# Side-chain replacements in a minibinder against a DUF4402 protein

The target was a DUF4402 domain-containing protein from Prosthecochloris, possibly a single domain of it.

Target sequence: MNRKLVAFSFLASLMAFGSEASAATGTANATATIITPLAIEKSASATNGGDLAFGLIVPGTGGTVTVANNGARSTTGGAVAVSNSLYTHSTAVFNVTGTAQSQLTITLPADGSVSIGNGSETMAVNDFARDGSVGAFALDGSGEASFRVGATLTVAEDQDPGDYTGTFDVTVAYN

Starting binder: QFVMTDEDKAAFREFRRVFKEKYSPYDQILDILEDELLYGNGDLSDEQKEAIFESLEREYKKLEAQ

In silico complex, binder last:
Amino acid sequence: MNRKLVAFSFLASLMAFGSEASAATGTANATATIITPLAIEKSASATNGGDLAFGLIVPGTGGTVTVANNGARSTTGGAVAVSNSLYTHSTAVFNVTGTAQSQLTITLPADGSVSIGNGSETMAVNDFARDGSVGAFALDGSGEASFRVGATLTVAEDQDPGDYTGTFDVTVAYN
Amino acid sequence: QFVMTDEDKAAFREFRRVFKEKYSPYDQILDILEDELLYGNGDLSDEQKEAIFESLEREYKKLEAQ
């Protein structure tokens, strides 16, 4: 029988005699990344409230009306665009906010995806184009940017009269 | 050269009478078009003015047939 465990009492006293707690320090980095939510809105202060508007059009024998991304209007074929102060033409105008100096991708509607209508007839809207550099687009030092969007309206011979309306989407994303 | 004759002016007045009953904004639009056809500021060619008048005449005939 190992009853000589009483020797543990004097060994325990000897072990309690000069023990030191030791401390060890580890260091780790902490990181976080905060992003600004990306937002796009039509410019309410722009001409026609930032809407894409082709103006007053007489269909004639049919053709196209283009509002270019710089705001210039032109026609092809027999369609006639009539300049006036009541039915003004304009590009769409969009304002973007987000993280300063970030690069964005802007996606415009694909051909064949947009039309405007008067309740009974429609006209196709194609060849969407924005101003600014081709490809990459960047927010400024304040996290802001603006761009214009033009397109081409196809007008049929004998297109019915009326106010033609519709919507189109523009998408922005961080690169 | 496009010039509205007295007959053309009378036809345009009949267009206005018929169009006003069908389409509420037509009075304002027809004022714009009549001014361009009669006086013109040089923005439209004679061919374009003729196309406007002929387009209105075709629309008039469509409305008269209803």

All structures and binding outcomes here were computed, and none was measured experimentally.

## Round 1: Arg58Ala

Arg58Ala was predicted to be deleterious and was dropped. In helix 3 of the binder, the arginine had formed a salt bridge with target Asp158 and a hydrogen bond to the backbone of target Gly60. Alanine, short and uncharged, could make neither and only grazed Asp158.

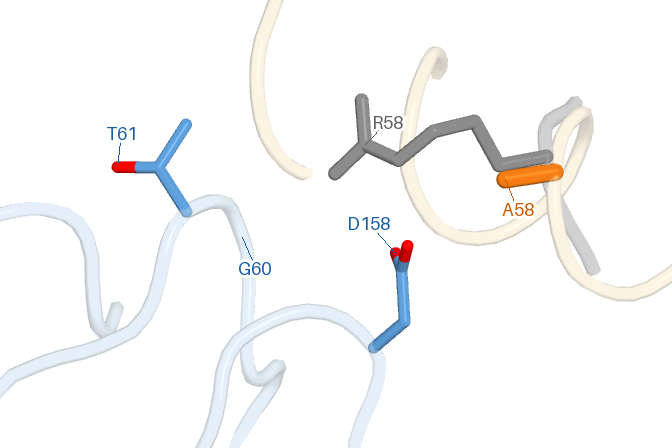
Arg58Ala near target Gly60, Thr61 and Asp158, with the old side chain gray, the new one orange and target residues blue. These views use one predicted model apiece and draw its polar contacts as dashes; only those that persist from model to model count as bonds in the text.

## Round 2: Gln48Glu + Lys62Arg

Gln48Glu + Lys62Arg ranked about level with the starting design, which was retained. Both helix 3 replacements preserved the old interactions: glutamate lay against target Val80 as glutamine had, and arginine supplied the positive charge for the salt bridge with target Asp160.

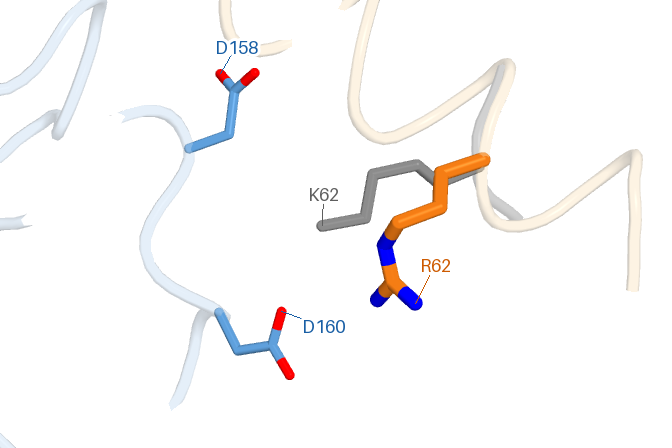
Lys62Arg with target Asp158 and Asp160.

## Round 3: Phe19Pro + Gln48Glu

Phe19Pro + Gln48Glu was predicted to be very harmful and was discarded. The binder could no longer be placed reliably on the target. Binder Phe19 had made no consistent target contact, but it sat in helix 1, where proline would interrupt backbone hydrogen bonding. Since Gln48Glu had been tolerated in round 2, proline was the likelier cause.

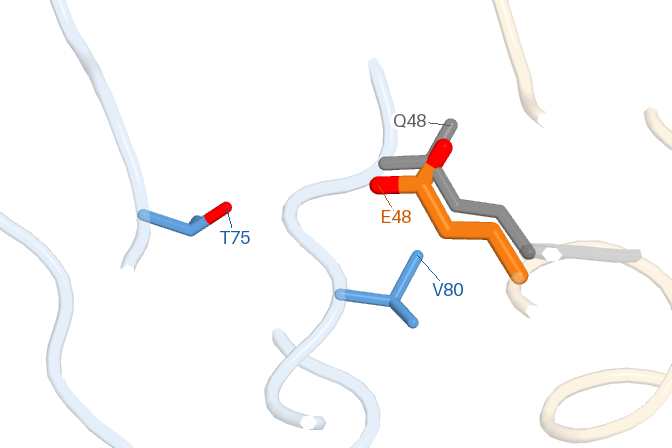
Gln48Glu with target Thr75 and Val80.

## Round 4: Tyr23Trp

Tyr23Trp ranked worse and was not kept. The tyrosine, in a binder loop, had rested on target Pro161. Tryptophan also reached target Gly162 and hydrogen-bonded to Asp163, but the binder shifted. Binder Ser24 and Pro25 gained contacts, while Ile29 lost target Tyr87 and Ile32 lost target Leu56 and Asn84. The larger ring apparently gained its reach at the expense of helix 2 packing.

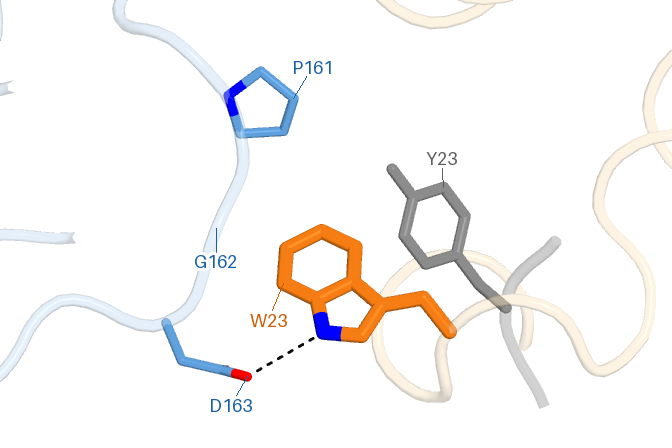
Tyr23Trp with target Pro161, Gly162 and Asp163, the old binder laid onto the new pose.

## Round 5: Ser55Leu

The prediction for Ser55Leu was strongly deleterious, so serine stayed. This helix 3 residue had only brushed target Val58, Pro59 and Gly60, yet with leucine the binding arrangement became uncertain. There was probably too little room for a bulky side chain so near the target loop.

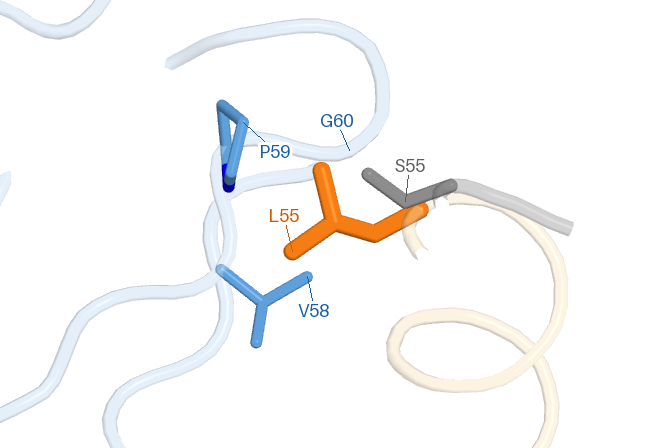
Ser55Leu with target Val58, Pro59 and Gly60, the variant laid onto the earlier design's pose.

## Round 6: Leu33Val + Lys62Ser

Leu33Val + Lys62Ser ranked far worse and was set aside, with no dependable model of the complex. Binder Leu33, in helix 2, had nestled against target Val58 and Val82, and Lys62 had paired with target Asp160. Valine shortened the hydrophobic side chain and serine removed the charge; either or both could have been responsible.

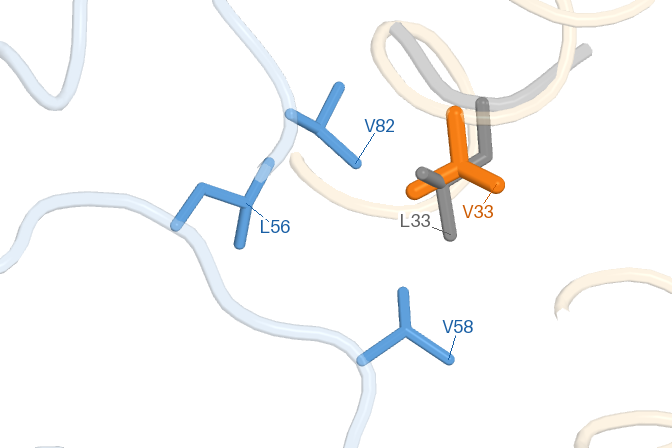
Leu33Val with target Leu56, Val58 and Val82.

## Round 7: Pro25Gly

Pro25Gly was predicted to be beneficial and became the best design so far. Neither residue at this binder loop position touched the target consistently. Elsewhere, binder Glu59 no longer sat close to the like charge of target Asp160. A more flexible loop may have eased the fit, though the contacts offered only this indirect clue.

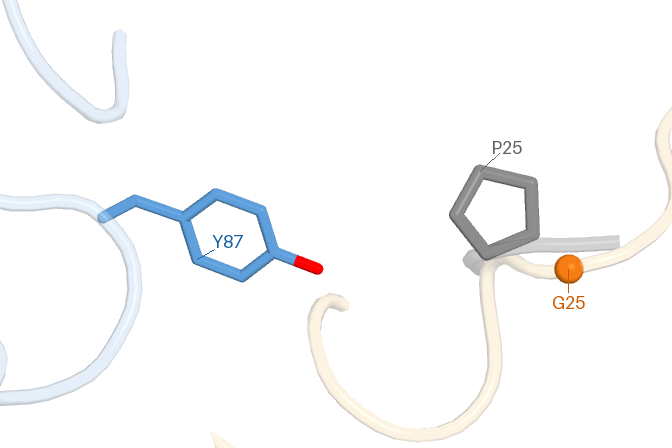
Pro25Gly with target Tyr87.

## Round 8: Leu33Asp

Leu33Asp ranked far below the best design so far and was rejected. The binder lost any well-defined placement. Aspartate put a charge where leucine had met target Val58 and Val82, and burying it against these nonpolar side chains would presumably be costly.

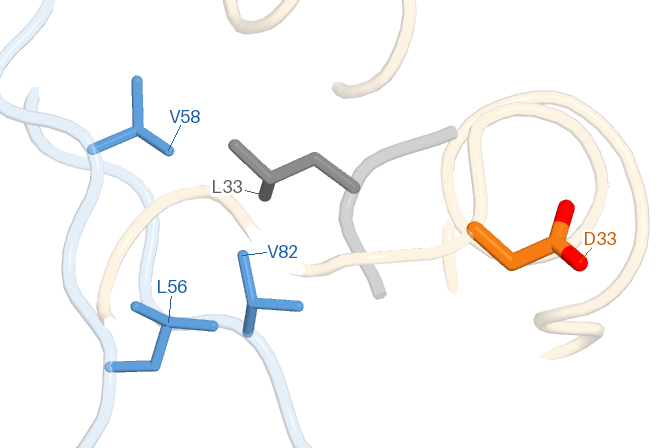
Leu33Asp with target Leu56, Val58 and Val82, the variant laid onto the earlier design's pose.

## Round 9: Leu44Pro

Leu44Pro was predicted to be harmful and was not carried forward. From the binder loop before helix 3, leucine had reached target Val80. Proline made no lasting target contact, suggesting that its compact ring could not cover the same hydrophobic spot.

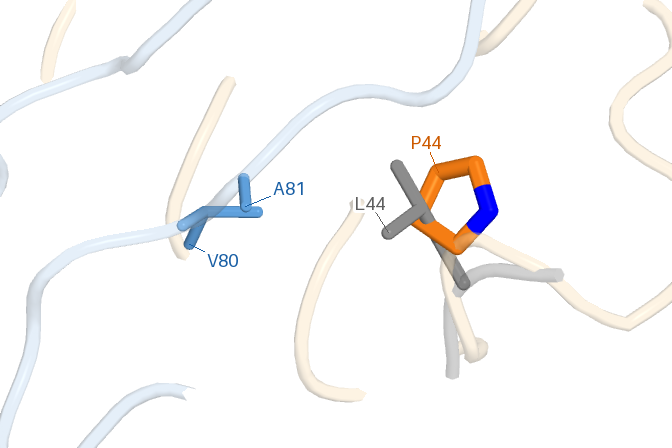
Leu44Pro with target Val80 and Ala81.

## Round 10: Leu33Gln + Leu44Phe

Leu33Gln + Leu44Phe ranked much worse, and both leucines stayed. No trustworthy binding arrangement emerged. The pair introduced a polar amide where the binder had faced target Val58 and Val82, and a large ring where it had faced Val80. This round could not separate their effects.

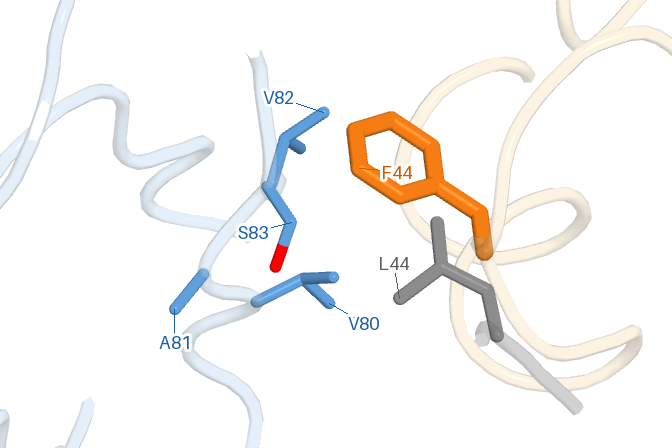
Leu44Phe with target Val80, Ala81, Val82 and Ser83, the variant laid onto the earlier design's pose.

## Round 11: Leu33Met

Leu33Met was predicted to be deleterious and was dropped. Methionine kept the contact with target Val58 but lost Val82. Hydrophobicity alone thus seemed insufficient here, and leucine's branched tip probably fitted both valines better.

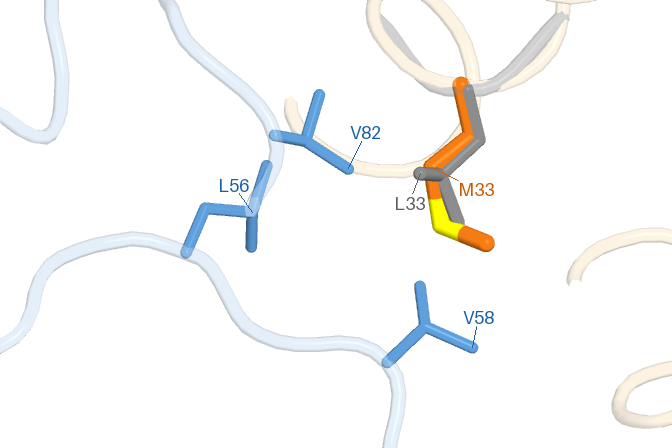
Leu33Met with target Leu56, Val58 and Val82.

## Round 12: Ile29Gln + Ile52Val

Ile29Gln + Ile52Val ranked better and, added to Pro25Gly, gave the new best design so far. Each kept its predecessor's target partners: Leu56 and Tyr87 for Gln29 in helix 2, and Val58 and Val80 for Val52 in helix 3.

Binder Tyr26 moved from target Pro161 to lie against Gly162 and Asp163, trading a backbone hydrogen bond with Gly162 for one with Asp163. Binder Gln28 left target Leu86. This resettling may have helped, but neither replacement could be credited alone.

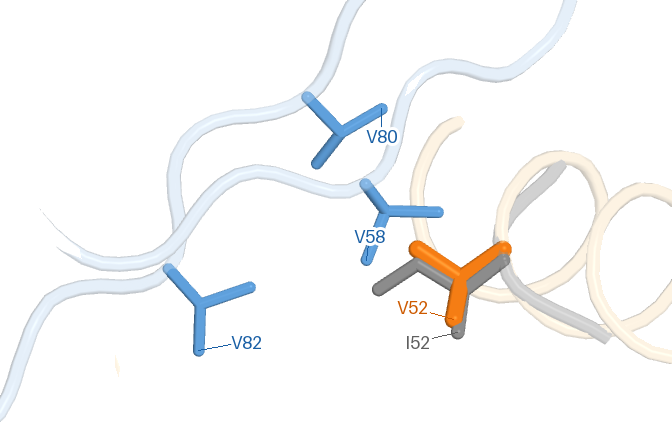
Ile52Val with target Val58, Val80 and Val82.

## Round 13: Glu59Leu

Glu59Leu was predicted to be helpful and joined the best design so far. In the round 12 design, this helix 3 glutamate had touched target Pro161 and was again near the negative charge of Asp160. Leucine kept the proline contact without the repulsion, which likely explained the gain. The gain came even though binder Ile32 lost target Leu86, Asp43 lost its hydrogen bond to target Ser83, and Lys62 lost one to the target Asp158 backbone.

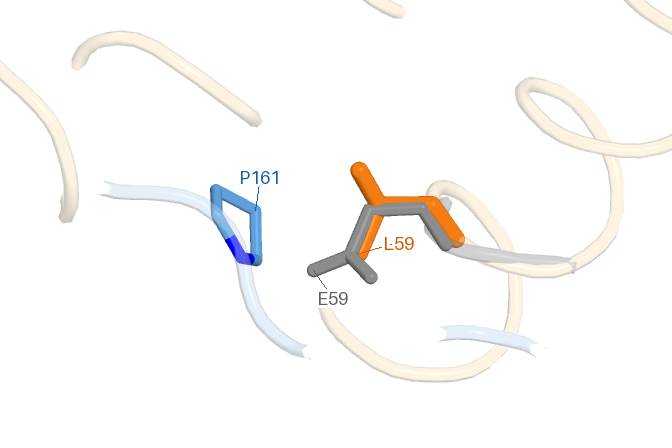
Glu59Leu with target Pro161.

## Round 14: Gln29Val

Gln29Val was predicted to be neutral, so glutamine stayed. Valine still touched target Leu56 and Tyr87 but could not form glutamine's hydrogen bond to Tyr87. Binder Gln28 also lost Tyr87, and Leu33 lost target Val58. New contacts, from binder Gln28 and Ile32 to target Leu86 and from Gln48 to target Val80, may have compensated.

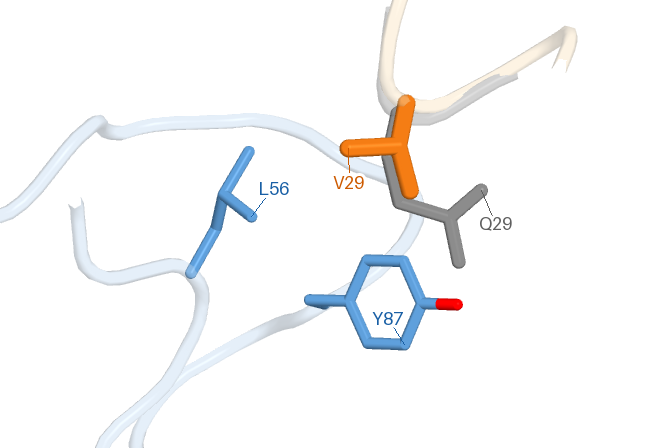
Gln29Val with target Leu56 and Tyr87.

## Round 15: Leu44Phe

On its own, Leu44Phe ranked worse and was not adopted. The ring kept target Val80 and extended to Val82, while binder Leu33 lost Val82 and Ile32 regained target Leu86. Phenylalanine appeared to crowd out a well-fitting neighbor.

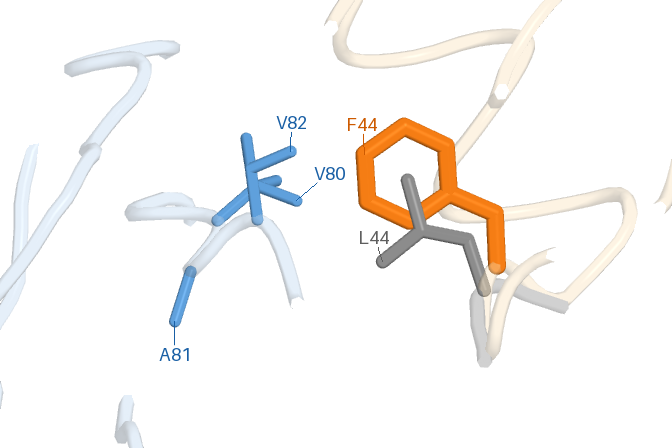
Leu44Phe with target Val80, Ala81 and Val82.

## Round 16: Gln28Lys + Gln29Val

Gln28Lys + Gln29Val was predicted to be harmless but no improvement, and was not kept. Both helix 2 hydrogen bonds to target Tyr87 disappeared. Lys28 lay against target Leu86 instead, while Val29 retained target Leu56 and Tyr87. Binder Ile32 swapped Tyr87 for Leu86, Asp43 regained its bond to target Ser83, and Tyr26 and Leu33 lost target Gly162 and Val58, respectively. These exchanges seemed to balance.

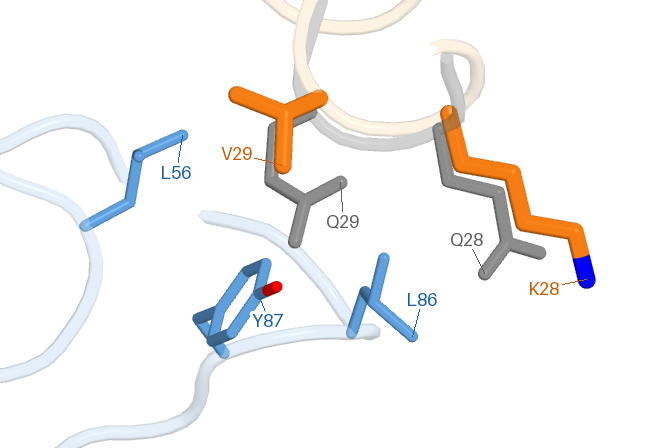
Gln28Lys + Gln29Val with target Leu56, Leu86 and Tyr87.

## The final design and what the predictions favor

The best design overall carried Pro25Gly + Ile29Gln + Ile52Val + Glu59Leu. It ranked far better than the start, and its interface was predicted with confidence.

Final binder: QFVMTDEDKAAFREFRRVFKEKYSGYDQQLDILEDELLYGNGDLSDEQKEAVFESLERLYKKLEAQ

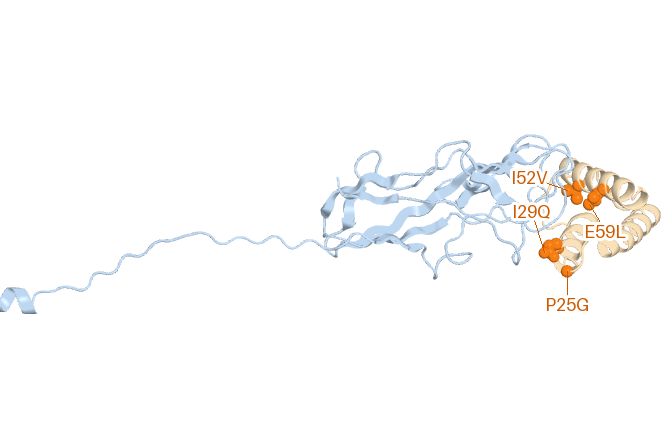
The whole final complex, with the target pale blue, the binder pale orange and side chains that differ from the start as orange spheres.

The predictions favored well-fitted aliphatic side chains over target Val58, Val80 and Val82: leucine at binder positions 33 and 44, with valine accepted at 52. Binder Gln28, Gln29 and Ile32 covered the neighboring patch around target Leu56 and Tyr87, where the glutamine hydrogen bonds appeared dispensable.

Along the target's Asp158 to Asp163 loop, the models favored positive charges facing the aspartates, with binder Arg58 at Asp158 and lysine or arginine at binder position 62 for Asp160. Target Pro161 suited nonpolar company from binder Phe19, Tyr23 and Leu59, with Tyr26 reaching target Gly162 and Asp163. Glycine was preferred to proline at binder position 25, and the small Ser55 ended up hydrogen-bonded to the backbone of target Gly60.

The predictions argued against extra bulk at binder positions 23, 44 and 55, a charge or altered shape at 33, an acid at 59, and proline at 44 or, probably, within helix 1.